# Interface mutations in a nanobody against a Brevibacillus PH domain-containing protein

The nanobody covered a largely helical surface on its target, a PH domain-containing protein from Brevibacillus. This surface combined acidic and hydrophobic side chains and extended into an adjoining loop.

Target sequence: MTKKLSREEIIDTIDKILLAEGTDEEEDLWLEQLSISVPYYQEIYRIIATSTEDLTAEEILDKAKANHKPIIL

Starting nanobody sequence: QLQLVESGGGLVQAGGSLRLSCTASGSANDMGWFRQGPGKEREFVAYIFKKTGMKYYADSVKGRFTISRDNAKNTLYLQMNSLKSEDTAVYYCAAAERSRGIFKNVWGKGTRVTVSS

Backbone model:
């Protein structure tokens, strides 16, 4: 029954992770919430790791979604 | 403002090794190495996340390069083994800057690595 984050809440969560000003406990919660709400959340980290561009949290999310194309049954 | 200073570049023969260092002027978040070869765009080499210690490598360097960091010294390392001529580039240290609303890297000035065949 965990409530999924909206798109705007997901973007805000990515912003918090990027800012990296939370306590260890806060950051753990943000990572957990991201993993529940975004099935392709590892692609978010890959985009952060590999980017040579300045990106907004929204651009990171959209690139991750575009890169992850699950087969719809 | 965070500043990054790379060192350890030089001329080396193919098959050789170099160790790059990058010292940050203060505490940094996630860090990585990128490179720009002659006539090419800057490309990803390796990255390490501070929180998790998770490491990423470009396919072209896996098994040959190792990224590591020493948080107490604010220093990032890249151990480069089995160097090839295609590894010739200016290597840039990158650190994630804490910024509201945008991910960006702070970049060092670069250190040149030349691999002769």
């Amino acid at each position: 029954m965990t409530k999924k984050l909206s798109r705007e809440e997901i973007i805000d969560t990515i912003d918090k992770i990027l800012l990296a000003e939370g306590t260890d406990e806060e950051e753990d919660l943000w990572l957990e919430q991201l993993s529940i709400s975004v099935p392709y959340y590892q692609e978010i980290y890959r985009i952060i790791a590999t980017s040579t561009e300045d990106l907004t949290a929204e651009e990171i999310l959209d690139k991750a979604k575009a890169n992850h194309k699950p087969i719809i049954l | 403002q965070l500043q990054l200073v790379e060192s350890g570049g030089g001329l080396v023969q193919a098959g050789g090794s170099l160790r790059l260092s990058c010292t940050a002027s203060g505490s940094a978040n996630d860090m990585g190495w990128f490179r720009q070869g002659p006539g090419k765009e800057r490309e990803f080499v390796a990255y390490i996340f501070k929180k998790t210690g998770m490491k990423y490598y470009a396919d072209s360097v896996k098994g040959r390069f190792t990224i590591s960091r020493d948080n107490a010294k604010n220093t990032l390392y890249l151990q480069m083994n089995s160097l090839k001529s295609e590894d010739t580039a200016v290597y840039y240290c990158a650190a994630a800057e804490r910024s509201r609303g945008i991910f960006k890297n702070v970049w060092g000035k670069g250190t040149r690595v030349t691999v002769s065949s």

All structures and binding changes described here were computational predictions rather than observations. Residues were numbered sequentially along each chain, without an antibody numbering scheme. Each design mutated the template, the best binder so far, and was compared with it.

## 1. p.Phe49Ser

The mutation p.Phe49Ser was predicted to destabilize binding. Binder Phe49 had rested against target Tyr45, Ile48 and Ala49, and with serine the complex could not be modelled reliably. A small polar side chain probably left this hydrophobic helical patch uncovered.

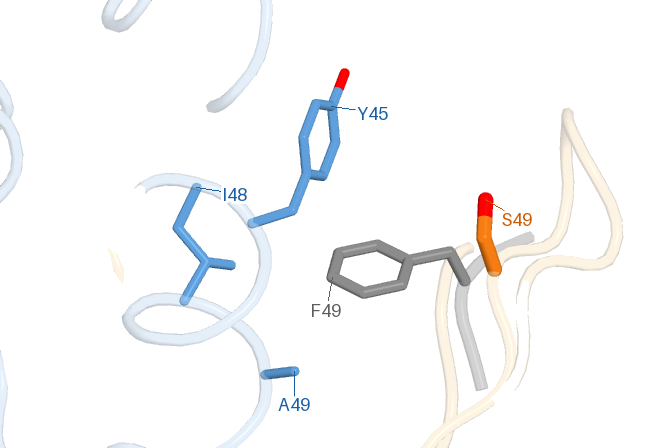
The p.Phe49Ser site, with the old side chain gray, the new one orange, and target Tyr45, Ile48 and Ala49 blue. Dashes in these pictures mark polar contacts in a single prediction; a bond that most other predictions lack is treated as absent in the text.

## 2. p.Phe103His

In the binder, p.Phe103His was expected to raise affinity, and it entered the template. Histidine kept the packing against target Leu18 and the backbone hydrogen bond with Leu55, but traded packing against Ile48 and Ile60 for a hydrogen bond to the Ile48 backbone. That polar bond plausibly outweighed the lost contacts, which included binder Arg98 against target Leu19.

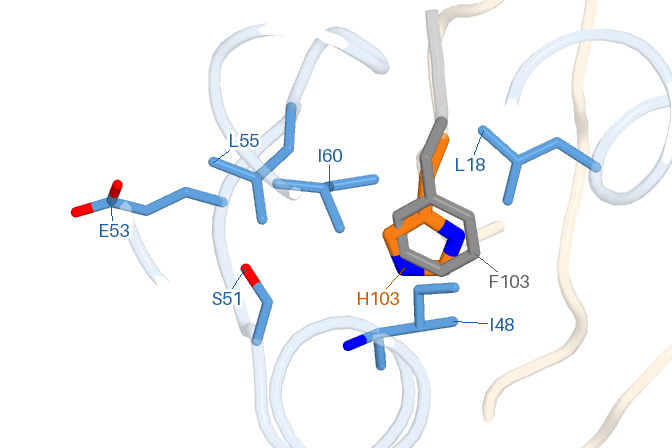
The p.Phe103His site with target Leu18, Ile48, Leu55 and Ile60.

## 3. p.Arg100Gly

The computed verdict on p.Arg100Gly was roughly neutral, and the template kept arginine. Neither residue made a lasting target contact in this background, consistent with the lack of effect.

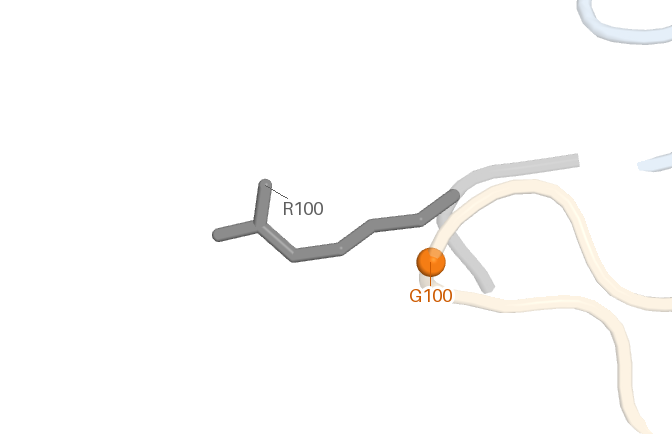
The p.Arg100Gly site, with no target residue near enough to draw.

## 4. p.Tyr47Leu + p.Phe49Leu

Together, p.Tyr47Leu + p.Phe49Leu made for a far worse predicted binder. Binder Tyr47 had met target Ala49, while Phe49 spanned target Tyr45, Ile48 and Ala49. With two leucines, no dependable binding arrangement emerged. Hydrophobicity alone seemed insufficient, although the two effects could not be separated.

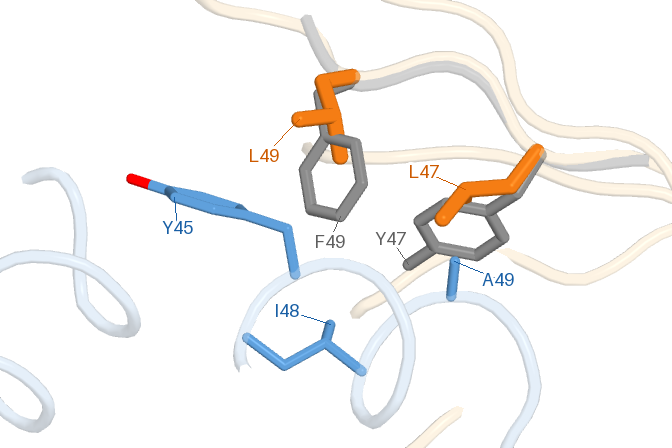
The p.Tyr47Leu + p.Phe49Leu variant laid onto the earlier pose, with target Tyr45, Ile48 and Ala49.

## 5. p.Glu97Val + p.Ser99Gln

The pair p.Glu97Val + p.Ser99Gln was modelled as affinity-enhancing and was carried forward. Val97 grazed target Leu18, whereas glutamate had made no stable contact, and Gln99 brushed Leu18 as well as the Leu19 that serine had reached. Binder Arg98 lost its packing against Leu18, but binder Arg100 gained a salt bridge with target Asp12 and packing against Asp15 and Leu19. The benefit may therefore have come indirectly, through a repositioned loop, and neither mutation could be credited alone.

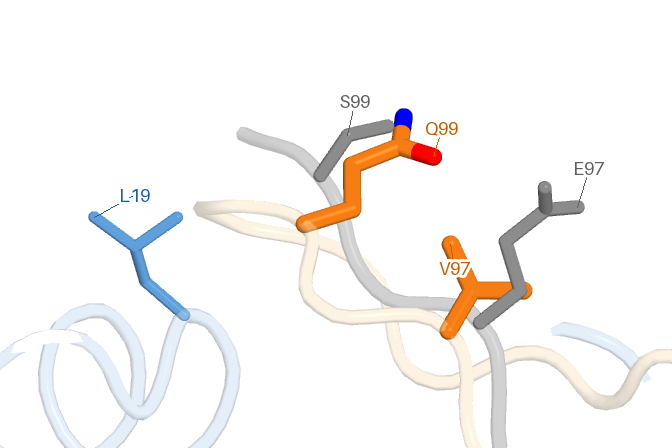
The p.Glu97Val + p.Ser99Gln sites with target Leu19.

## 6. p.Asn29Trp

Introducing p.Asn29Trp was computed to destabilize binding. Asparagine had lightly touched target Leu18 and Ala20, and tryptophan settled against Ala20. Binder Arg98 gained a hydrogen bond to the target Leu19 backbone, while binder Arg100 lost contact with target Asp15, suggesting that the bulky ring disturbed the neighbouring loop.

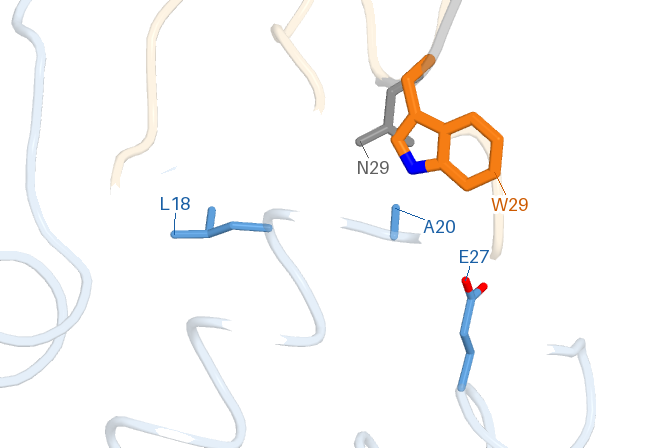
The p.Asn29Trp site with target Leu18, Ala20 and Glu27.

## 7. p.Tyr47Phe

The mutation p.Tyr47Phe was expected to lower affinity sharply. Both rings lay against target Ala49, although binder Lys51 lost its salt bridge with target Asp28. The tyrosine hydroxyl appeared important, but the contacts did not reveal why.

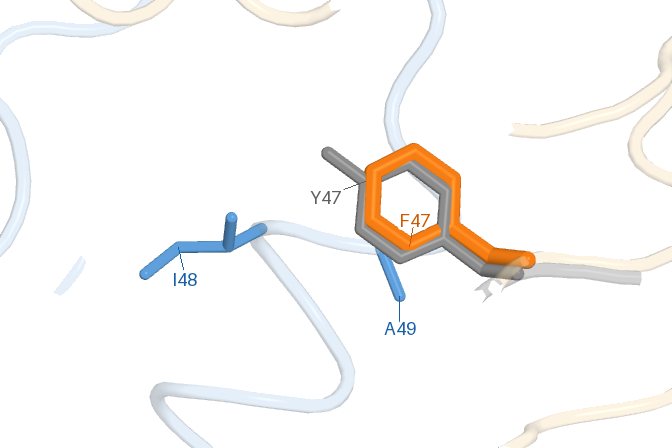
The p.Tyr47Phe site with target Ile48 and Ala49.

## 8. p.Lys104Tyr

The predicted result of p.Lys104Tyr was a large loss. Both side chains contacted target Asp54, but tyrosine removed a positive charge that probably complemented this acid. The bridge from binder Lys51 to target Asp28 also disappeared, as did the packing of binder Arg100 against target Asp15 and Leu19.

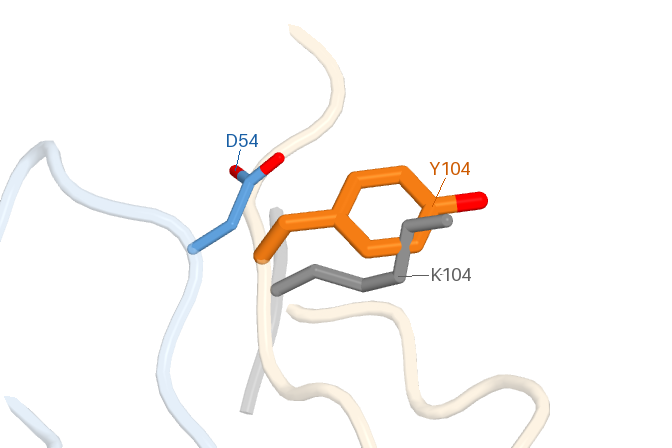
The p.Lys104Tyr site with target Asp54.

## 9. p.Gly101His

Against the target, p.Gly101His gave a much poorer modelled binder. Histidine retained glycine's backbone hydrogen bond with target Ala57 and added hydrogen bonds and packing with Asp15. Binder Arg100, however, lost its hold on target Asp12 and Asp15. The new side chain may have displaced the arginine or strained a backbone suited to glycine.

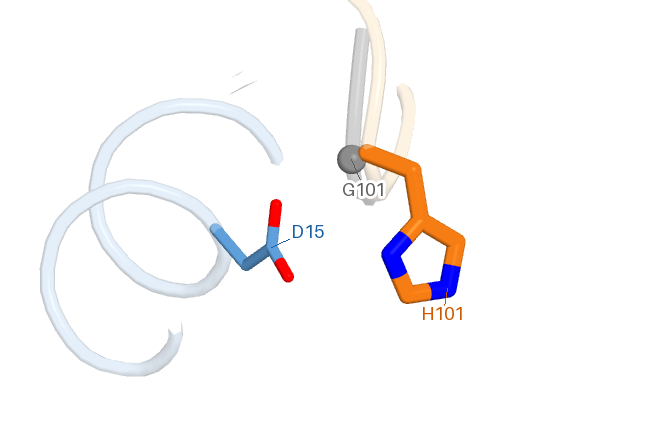
The p.Gly101His site with target Asp15.

## 10. p.Arg98Phe + p.Arg100Lys

The combination p.Arg98Phe + p.Arg100Lys was predicted to be affinity-reducing. Arg98 had only skimmed target Leu18, Leu19 and Ala20, whereas phenylalanine packed against Asp15, Leu18 and Leu19. Lys100 kept none of arginine's contacts despite sharing its charge. Binder Phe34, Lys51 and Gly101 also lost interactions with target Ser51, Asp28 and Ala57, respectively, so the added packing apparently failed to offset wider losses.

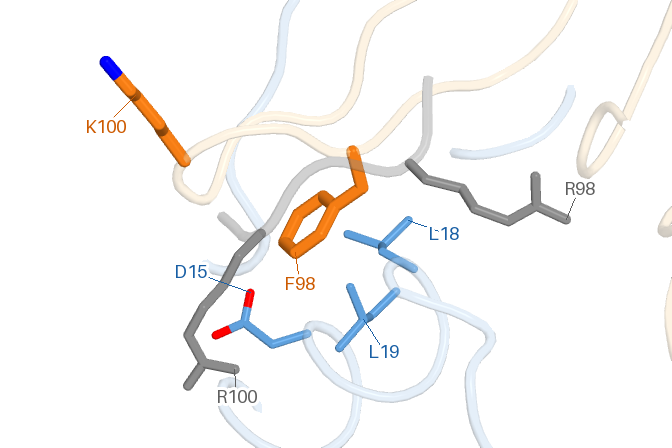
The p.Arg98Phe + p.Arg100Lys sites, with the old binder laid onto the new pose beside target Asp15, Leu18 and Leu19.

## 11. p.Phe49Met

In the model, p.Phe49Met destabilized binding. Methionine reached the same target residues as phenylalanine, namely Tyr45, Ile48 and Ala49, so the contacts alone gave no explanation. A rigid, flat ring may have fitted this patch better than a flexible chain.

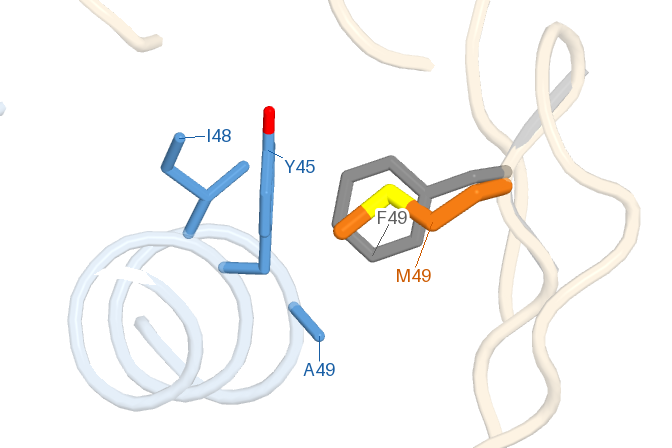
The p.Phe49Met site with target Tyr45, Ile48 and Ala49.

## 12. p.Arg98Tyr

The mutation p.Arg98Tyr was expected to lower affinity. Tyrosine replaced arginine's glancing contacts with packing against target Asp15, Leu18 and Leu19 and a hydrogen bond to Asp15. Yet binder Lys51 and Arg100 lost their salt bridges to target Asp28 and Asp12, and binder Phe34 left target Ser51. As with phenylalanine, a ring here seemed to gain local contact at a cost elsewhere.

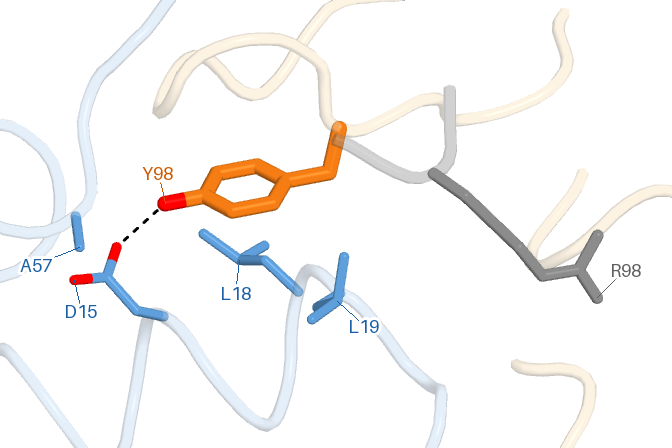
The p.Arg98Tyr site, with the old binder laid onto the new pose beside target Asp15, Leu18, Leu19 and Ala57.

## 13. p.Tyr56Glu + p.Arg100Tyr

For p.Tyr56Glu + p.Arg100Tyr, the computed verdict was a heavy loss. Tyr56 had covered target Tyr45, Arg46 and Ala49, of which glutamate retained only Ala49. Tyr100 forfeited arginine's salt bridge and packing, and binder Gly101 lost its bond with target Ala57. Either mutation could have driven the decline.

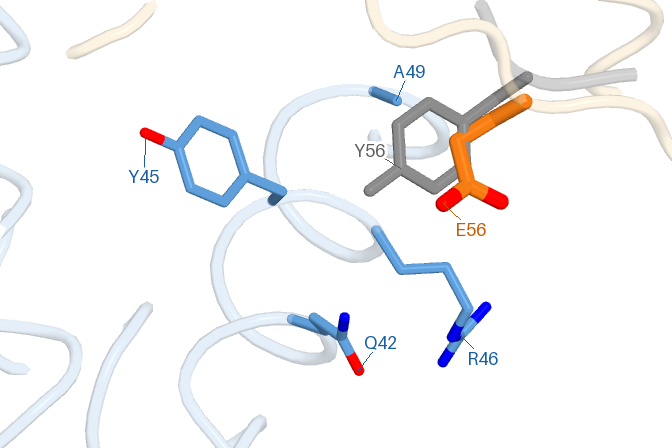
The p.Tyr56Glu site with target Gln42, Tyr45, Arg46 and Ala49.

## 14. p.Met54Trp

The mutation p.Met54Trp made for a better predicted binder, which became the template. Methionine had contacted target Tyr45, and tryptophan reached both Tyr45 and Leu31. Its larger ring presumably buried more hydrophobic surface while leaving the other contacts intact.

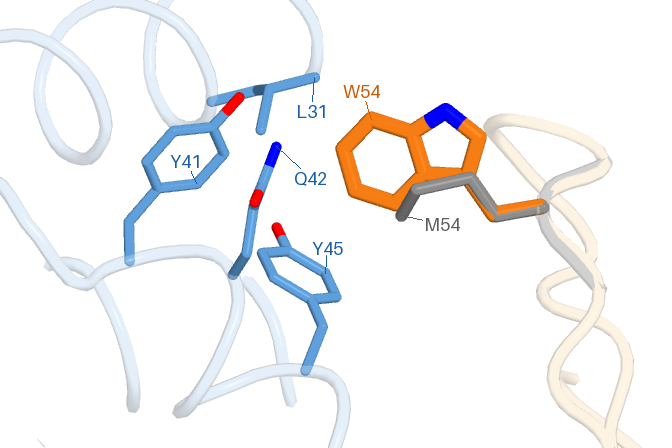
The p.Met54Trp site with target Leu31, Tyr41, Gln42 and Tyr45.

## 15. p.Phe49Val

Introducing p.Phe49Val was predicted to destabilize binding severely, and the binder could not be placed with confidence. Short, branched valine was probably unable to span target Tyr45, Ile48 and Ala49 as phenylalanine had.

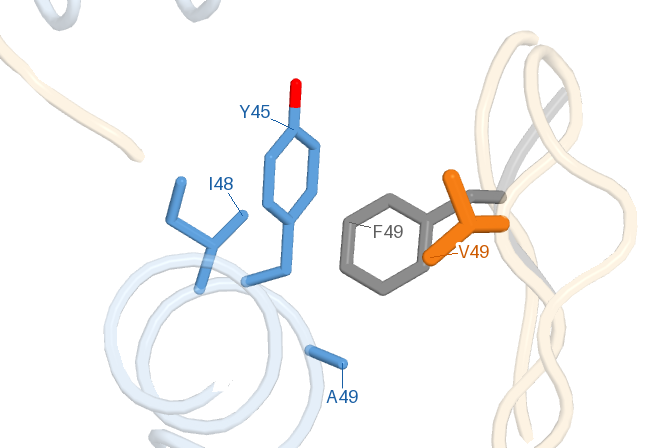
The p.Phe49Val site with target Tyr45, Ile48 and Ala49.

## 16. p.Tyr47Ile

The mutation p.Tyr47Ile was modelled as strongly affinity-reducing. Tyrosine had rested on target Ala49, whereas isoleucine yielded no trustworthy complex. Taken with the leucine and phenylalanine designs, this suggested a need for the whole phenolic side chain.

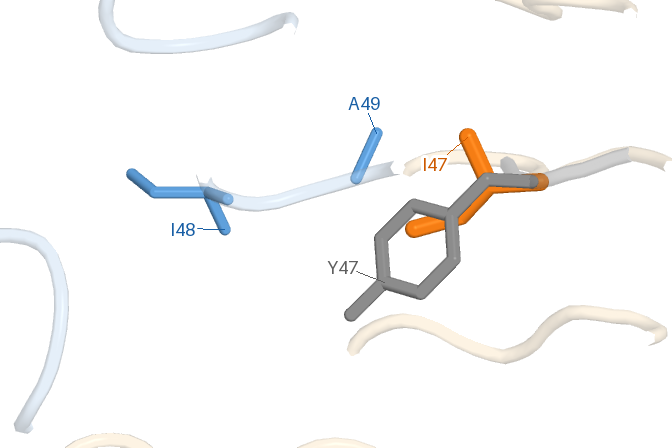
The p.Tyr47Ile site with target Ile48 and Ala49.

## What the predictions favored

The best design carried p.Met54Trp + p.Glu97Val + p.Ser99Gln + p.Phe103His and was predicted to bind far better than the starting nanobody, with a confidently modelled interface.

Final sequence: QLQLVESGGGLVQAGGSLRLSCTASGSANDMGWFRQGPGKEREFVAYIFKKTGWKYYADSVKGRFTISRDNAKNTLYLQMNSLKSEDTAVYYCAAAVRQRGIHKNVWGKGTRVTVSS

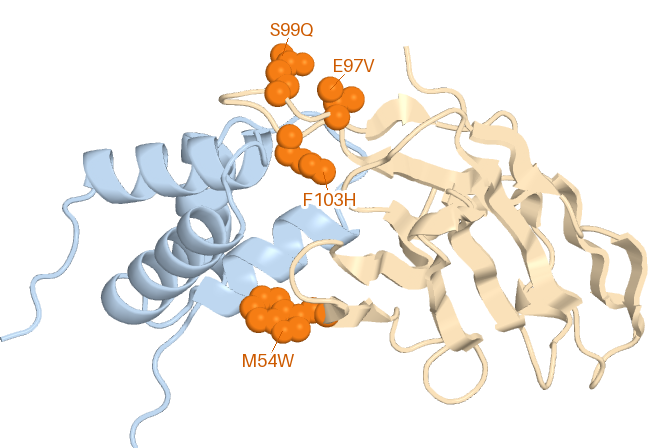
The whole final complex, with the target pale blue, the binder pale orange, and side chains differing from the start as orange spheres.

The predictions favored an aromatic cluster of binder Tyr47, Phe49, Trp54 and Tyr56 over the target helix bearing Tyr45, Ile48 and Ala49, with the tryptophan extending to target Leu31. Around it, they favored positive side chains facing acids: binder Lys51 at target Asp24 and Asp28, Arg100 at Asp12, and Lys104 beside Asp54. Arg100 engaged only once binder Val97 and Gln99 were present. Glycine was preferred at binder position 101 and hydrogen-bonding histidine at 103, both bonded to the target backbone. Binder Phe34, Phe44, Ile102 and Trp107 added packing but, like Lys51, were never varied.

The predictions disfavored non-aromatic residues at binder position 49, removal of even the hydroxyl at 47, and bulky rings at 29, 98, 101 and 104. Extra local contact brought no predicted benefit when it came with the loss of existing salt bridges.